# Mutational analysis of a nanobody against a bacterial HEPN domain-containing protein

The target is a bacterial HEPN domain-containing protein.

Target sequence: MNEEAVSIWIRRAENDLKIGKDELGTEDPATDAVCFHMQQCVEKYLKAFLVFHGKEFPHSHDIALLVSLCPNIDPEFARLTEWGVDALTDYSVEEAKRAVELAEEVRGFVRKKLAQGGFALP

Starting nanobody, numbered sequentially along the chain: DVQLVESGGGVVQPGGSLRLSCVASGYTGRIGWSGWYRQAPGKEREKVAHIFINGATVYADSAKGRFTISRDESKNTVYLQMNSLRPEDTAAYYCRAHLEGYSRSYWGQGTLVTVSS

Computed backbone of the complex, before any changes:
Amino acid sequence: MNEEAVSIWIRRAENDLKIGKDELGTEDPATDAVCFHMQQCVEKYLKAFLVFHGKEFPHSHDIALLVSLCPNIDPEFARLTEWGVDALTDYSVEEAKRAVELAEEVRGFVRKKLAQGGFALP
Amino acid sequence: DVQLVESGGGVVQPGGSLRLSCVASGYTGRIGWSGWYRQAPGKEREKVAHIFINGATVYADSAKGRFTISRDESKNTVYLQMNSLRPEDTAAYYCRAHLEGYSRSYWGQGTLVTVSS
Repeated sequence: MNEEAVSIWIRRAENDLKIGKDELGTEDPATDAVCFHMQQCVEKYLKAFLVFHGKEFPHSHDIALLVSLCPNIDPEFARLTEWGVDALTDYSVEEAKRAVELAEEVRGFVRKKLAQGGFALP
Repeated sequence: DVQLVESGGGVVQPGGSLRLSCVASGYTGRIGWSGWYRQAPGKEREKVAHIFINGATVYADSAKGRFTISRDESKNTVYLQMNSLRPEDTAAYYCRAHLEGYSRSYWGQGTLVTVSS
């Protein structure tokens, strides 16, 4: 368990979340930027979870791969597929709002699991 | 006051090249995502390219293969290299950027590109 590495992934994920949410709230949002940052947020939270449990993963931006690895550690992560996290790829305005909602659900879920595992959340 | 200032526009013959620059004036922080848009007379403004904080890029179909977006983080400057220019590329070109510490993205005032035969 490397708590510093987990904290770095979380801090980076929180920055992506802020950028995307701020942009979505503007008059003329760049929806590809919103979706990009929400996908980055989700990816980094999944990496934080894997790092917390000492699991290695490829240097990859493949969210579906990361989603497939987490249930081996905690079966409740199968819920990510039910939420559609592994198919988060669209950049439309409606998909941008959905991407923010999904990123926040993943954020809340991972943060809860880290806290239950004894990680001191920032 | 924070402003995005474009430069590099001008008149060029078909097949020519131009390099646009965009500087965040009055700002010392980090540029997050940024890009270029254009608006031809009588048309709606359209995205040309975006570049994200990790270096990933997105291009409109009309720009792919001819235009390259890049940035210089040390100068807080975003570039658009435009090659093989065509008359239909004639437009006002606008810089757009998210500046860290601000809630909204900013727009530049625009620089005119004219491609005439």

Every structure and effect reported here comes from computational prediction of the interface, and none has been measured.

## The CDR loops and the target helices

The first design changes binder Ile53 to Asn in CDR2 and Ser103 to His in CDR3, and predicted affinity rises. Ile53 has no stable partner, whereas Asn53 grazes target Phe36. His103 exchanges the serine's marginal contact with target Asp22 for a hydrogen bond to target Lys18. This comparison alone cannot separate the two mutations, and both pass into the parent sequence, the best design so far, on which further mutations are made.

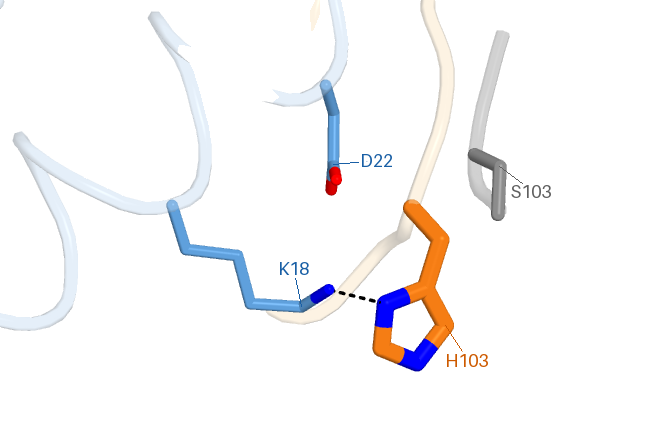
Ser103 to His beside target Lys18 and Asp22, with the old side chain in gray, the new one in orange and target residues in blue. Each close-up shows one of several predicted models, with close polar atoms joined by dashes; the discussion ignores those that don't recur across predictions.

With binder Asn54 changed to Trp and His103 to Lys, predicted affinity falls sharply. In the parent sequence, Asn54 rests against target Phe36 and His61, and His103 bonds to target Lys18. The variant cannot be placed reliably on the target. An indole may be too bulky for the asparagine's site, although the lysine could also be responsible.

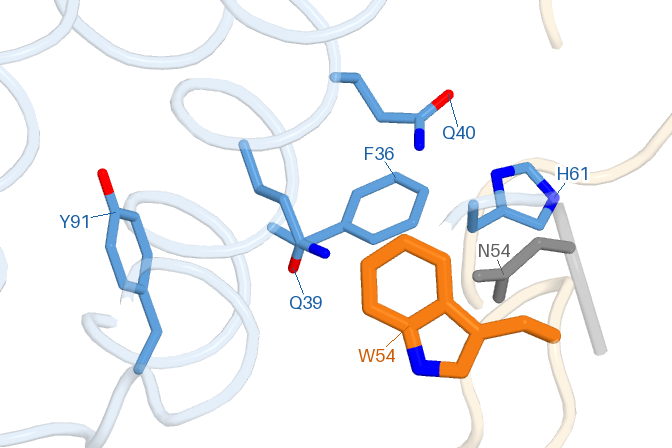
Asn54 to Trp, with target Phe36, Gln39, Gln40, His61 and Tyr91.

Mutating binder Gly32 to Tyr in CDR1 and Ser105 to Asp in CDR3 is predicted to destabilize the complex. The tyrosine lies against target His37, which the glycine only brushes, but the aspartate turns a light contact with target Glu23 into a meeting of negative charges. Binder Arg96 also loses its hydrogen bond to the backbone of target Asp28. The repulsion and the lost bond plausibly outweigh the added packing.

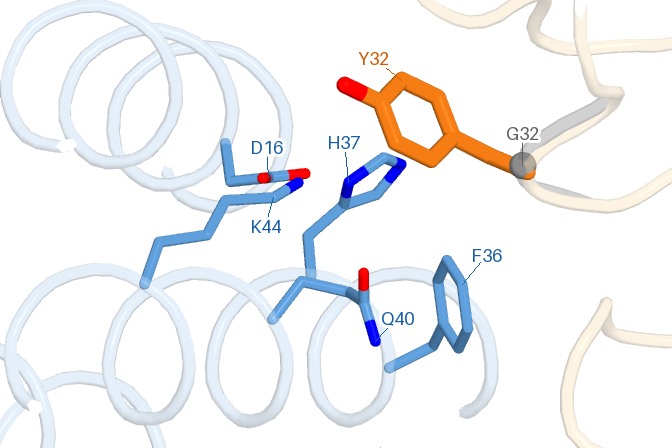
Gly32 to Tyr near target Phe36, His37 and Gln40, with the old binder laid onto the new pose.

A design combining binder Gly32 to Ser with Phe52 to Trp comes out far behind in the prediction. Gly32 hardly reaches target His37, while Phe52, in CDR2, sits against target Asp32, Ala33 and Phe36. No dependable arrangement emerges for the variant. Enlarging an already well-seated ring seems the likelier cause, though the serine is not tested alone.

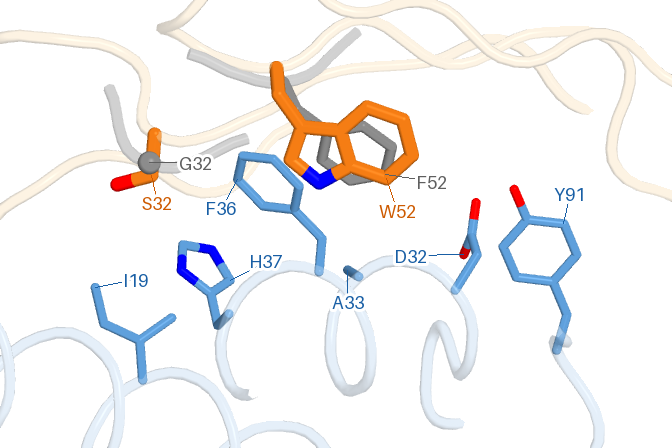
Phe52 to Trp and Gly32 to Ser, with target Ile19, Asp32, Ala33, Phe36, His37 and Tyr91.

## CDR2 beside target Asp32 and Phe36

The single mutation of binder His50 to Thr leaves predicted affinity much lower. The histidine both lies against target Asp32 and hydrogen-bonds to it, and without it the position of the nanobody becomes uncertain. Threonine can also donate a hydrogen bond, but its short, branched side chain probably cannot span the same distance.

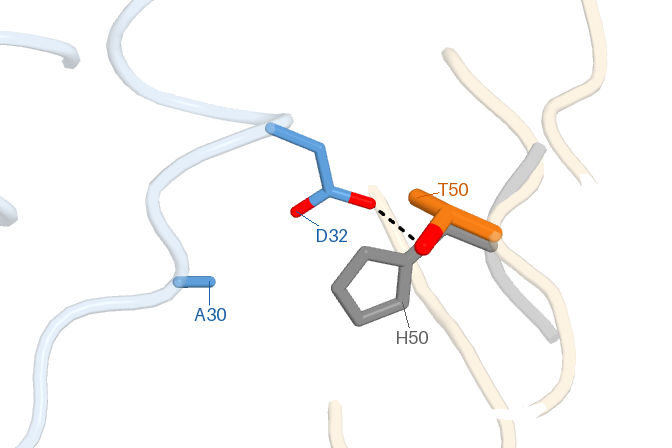
His50 to Thr, with target Ala30 and Asp32.

Reverting binder Asn53 to Ile is expected to hurt considerably. Only a glancing contact with target Phe36 disappears, which is too little to explain so large an effect. Asparagine may suit the conformation or solvent exposure of this loop better than a branched hydrophobic residue does. The result points to Asn53 as the useful mutation in the first design.

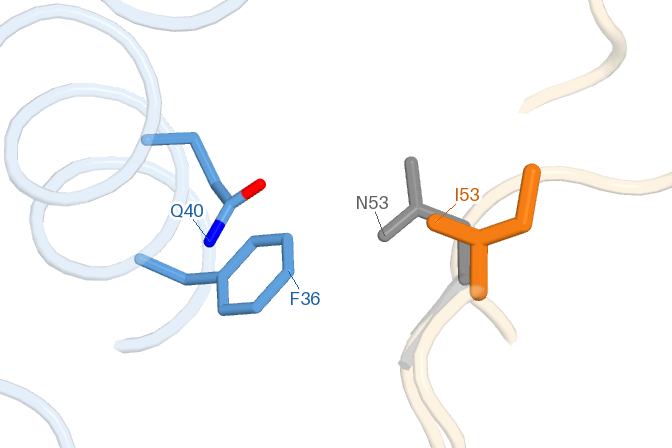
Asn53 to Ile, with target Phe36 and Gln40.

## The tip and base of CDR3

When binder Gly101 is changed to Ser, predicted affinity falls. Neither residue makes a lasting contact with the target, and the neighboring binder Glu100 gains packing against target Ile19, so the contacts do not account for the decline.

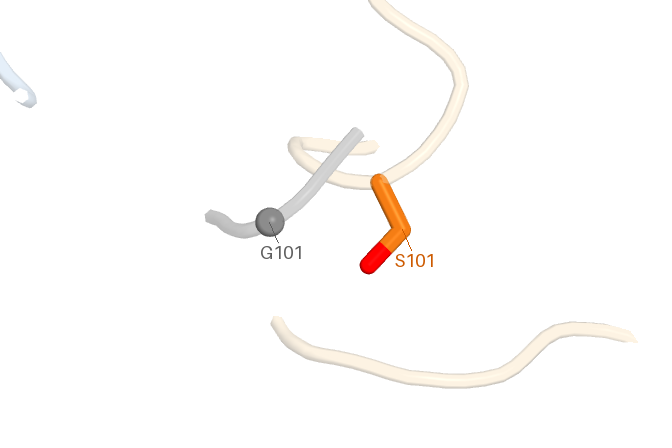
Gly101 to Ser, with no target residue near enough to be drawn.

Changing the same Gly101 to Gln also comes out behind the parent sequence in the prediction. Again the new side chain finds no steady partner, and binder Glu100 settles against target Ile19. The shared pattern suggests that the loop benefits from backbone angles that glycine adopts more readily than other residues.

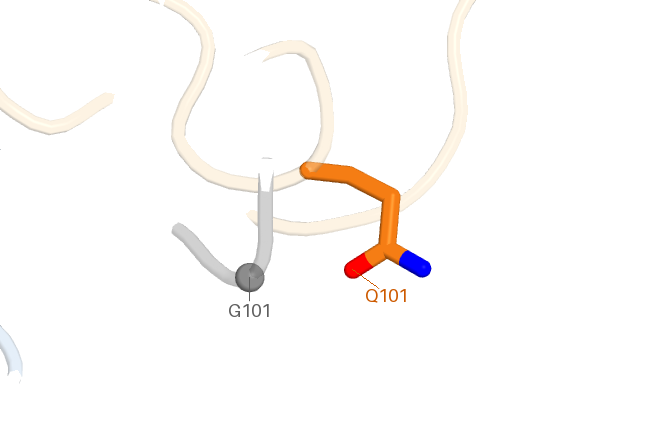
Gly101 to Gln, with no target residue within drawing range.

At the base of CDR3, mutating Arg96 to Phe and His98 to Val is predicted to destabilize the complex severely. In the parent sequence, Arg96 forms a salt bridge with target Glu23 and a hydrogen bond to the backbone of target Asp28, while His98 leans on target Ile19. The variant has no trustworthy placement. Neither hydrophobic replacement can supply the arginine's polar interactions, a likely explanation, although the two mutations are not separated.

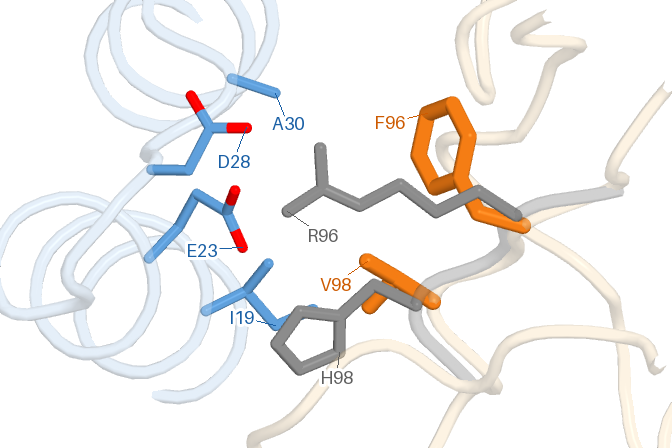
Arg96 to Phe and His98 to Val near target Ile19, Glu23, Asp28 and Ala30, with the variant laid onto the earlier design's pose.

## The CDR2 face and the rim of the interface

Predicted affinity is far lower when binder Phe52 alone is mutated to His. The phenyl ring covers target Asp32, Ala33 and Phe36, and with the smaller, more polar imidazole the complex is no longer modelled with confidence. Taken with the earlier tryptophan variant, this suggests a site matched to both the size and the hydrophobicity of phenylalanine.

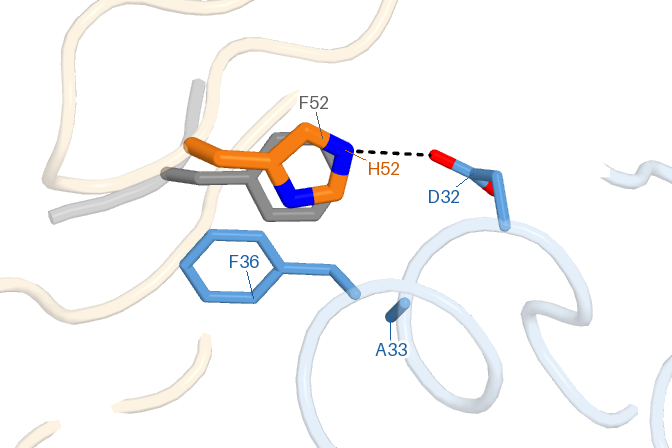
Phe52 to His, with target Asp32, Ala33 and Phe36.

The next design changes binder Val58 to Thr in CDR2 and Ser105 to Gly, and predicted affinity falls steeply. Thr58 gains a hydrogen bond to target Asp32, which the valine only skims. Gly105, however, gives up the serine's slight contact with target Glu23, and binder Arg96 again loses its bond to the backbone of target Asp28. Since that loss also accompanies Asp105, position 105 may help to orient the arginine, though a cost from Thr58 cannot be excluded.

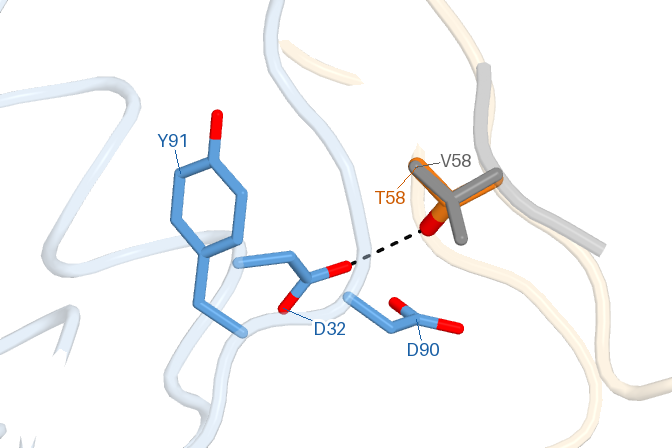
Val58 to Thr, with target Asp32, Asp90 and Tyr91.

Mutating binder Gly32 to Arg and Ser105 to Thr leaves predicted affinity about the same. In place of the glycine's faint contact with target His37, Arg32 forms a salt bridge with target Asp16 and a hydrogen bond to target Gln40, but it also approaches the positive charge of target Lys44. Thr105 loses touch with target Glu23.

The nanobody also shifts. Its Trp33 leaves target Glu23 and Ala30 to lie against target Phe36 and bond to target His37, its Val58 closes on target Asp32, and its Asn54 loses its packing with target Phe36. Gains and losses appear to cancel, and the parent sequence is retained.

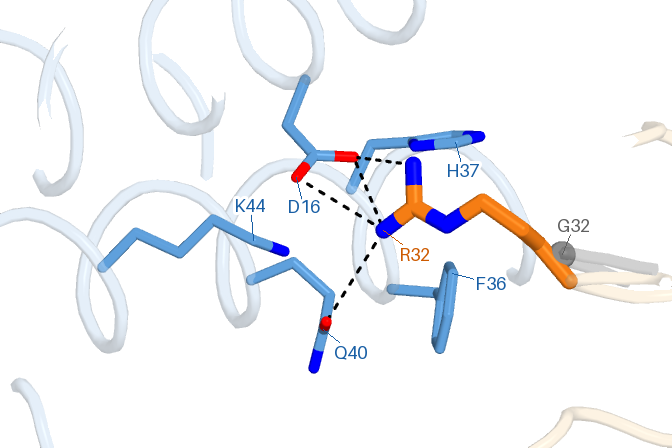
Gly32 to Arg near target Asp16, His37, Gln40 and Lys44, with the old binder laid onto the new pose.

A design with binder Val58 changed to Ile and Glu100 to Asp comes out roughly level in the prediction. The larger isoleucine rests against target Leu88, whereas valine lightly meets target Asp32. The shorter aspartate loses the glutamate's tenuous contacts with target Asn15 and Ile19, and binder Phe52 no longer presses on target Asp32. These small changes may offset one another, and neither mutation is carried forward.

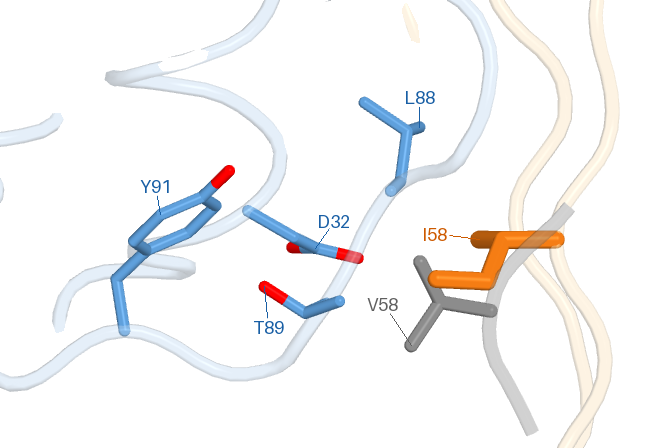
Val58 to Ile, with target Asp32, Leu88, Thr89 and Tyr91.

## CDR1 and CDR3 along target Lys18 to Glu23

Reverting binder His103 to Ser is expected to help. The hydrogen bond to target Lys18 gives way to light contacts with target Lys18 and Asp22, so the contacts offer no clear reason for the gain. A small residue may simply be easier for the loop to accommodate. This design becomes the parent sequence, and because it differs from the start only by Asn53, it isolates the predicted benefit of that mutation.

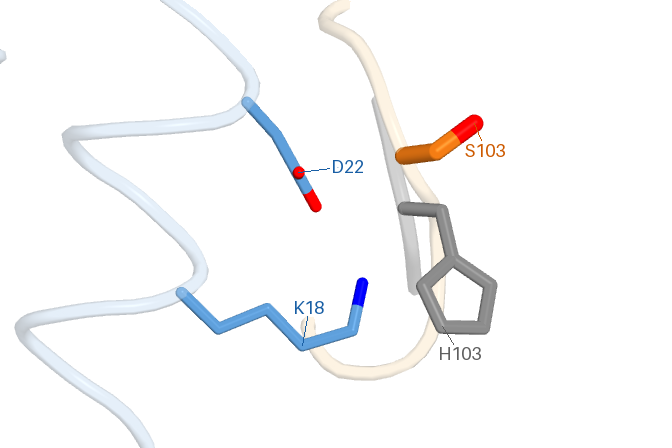
His103 to Ser, with target Lys18 and Asp22.

With binder Trp33 mutated to Phe in CDR1 and Tyr102 to Gly in CDR3, predicted affinity is lower. Phe33 keeps the tryptophan's contacts with target Glu23, Ala30 and Ala33 and adds target Ile19. Gly102, like the tyrosine, just reaches target Lys18 and Asp22. With the partners preserved, the cause is unclear: the smaller ring may bury less surface, or a second consecutive glycine may make CDR3 too flexible.

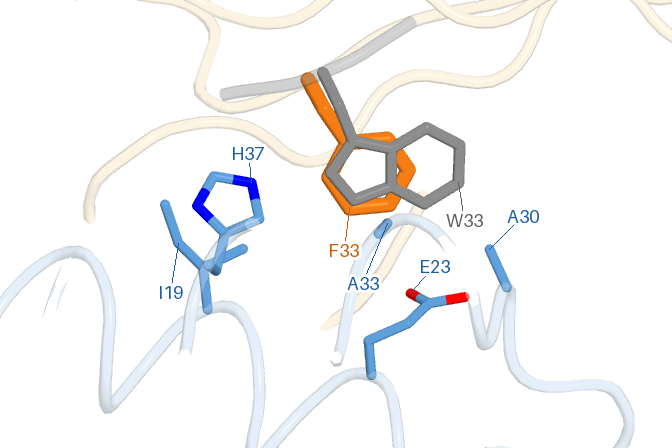
Trp33 to Phe, with target Ile19, Glu23, Ala30, Ala33 and His37.

Changing binder Gly32 to Trp and His98 to Arg is predicted to stabilize the complex. Trp32 lies against target Ile19, where the glycine makes only slight contact with that residue and target His37. In the current parent sequence, His98 rests on target Ile19 and Glu23 and hydrogen-bonds to the latter. Arg98 instead forms a salt bridge with Glu23 and a hydrogen bond to the backbone of Ile19.

Hydrogen bonds from binder Glu100 to target Asn15 and from binder Ser105 to target Glu23 are lost. The tryptophan plausibly takes over the hydrophobic contact while the arginine complements the acidic side chain, but neither can be credited alone. Both mutations are kept.

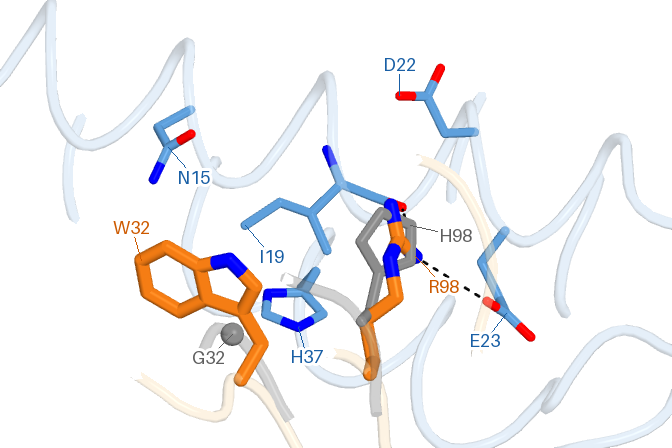
Gly32 to Trp and His98 to Arg, with target Asn15, Ile19, Asp22, Glu23 and His37.

## The interface as a whole

The best design overall carries Gly32 to Trp, Ile53 to Asn and His98 to Arg. Its predicted affinity is much higher than that of the starting nanobody, and its interface is modelled with moderate confidence.

Final sequence: DVQLVESGGGVVQPGGSLRLSCVASGYTGRIWWSGWYRQAPGKEREKVAHIFNNGATVYADSAKGRFTISRDESKNTVYLQMNSLRPEDTAAYYCRARLEGYSRSYWGQGTLVTVSS

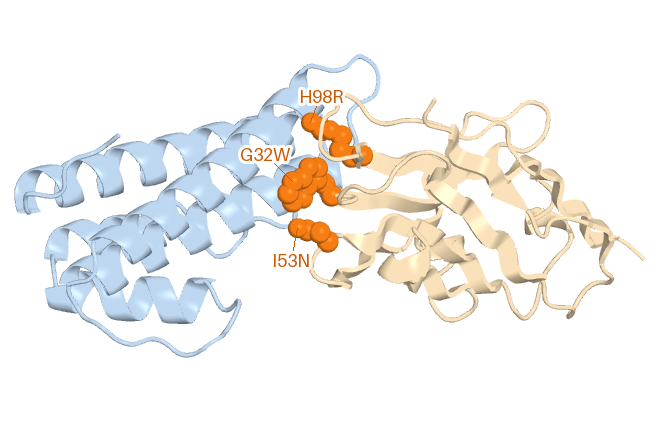
The whole final complex, with the target in pale blue, the binder in pale orange and the side chains that differ from the start as orange spheres.

The predictions favor a binder that meets this target's acidic residues with positive charges and hydrogen-bond donors. Binder Arg96 and Arg98 pair with target Glu23 on a helix, and Arg96 also holds the backbone of target Asp28. Framework Arg45 and Lys47, never varied here, pair with target Asp28 and Asp32 respectively, and binder His50 bonds to that same Asp32.

Aromatic residues supply much of the modelled packing: binder Phe52 against target Ala33 and Phe36, binder Trp33 against target Glu23, Ala30 and Ala33, and binder Trp32, in combination with Arg98, against target Ile19. Binder Asn54 and Val58 add contacts with target Phe36 and Tyr91 respectively. The predictions also prefer Asn53, Gly101 and Ser103 in the binder's loops, although these touch the target little or not at all.

They disfavor threonine at binder position 50, histidine at 52, isoleucine at 53, and serine or glutamine at 101. Paired mutations argue more tentatively against tryptophan at 52 or 54, hydrophobic residues at 96 and 98, smaller residues at 33 and 102, and aspartate or glycine at 105. An extra hydrogen bond at the rim is no assurance of higher predicted affinity, particularly when an established interaction is lost in the same design.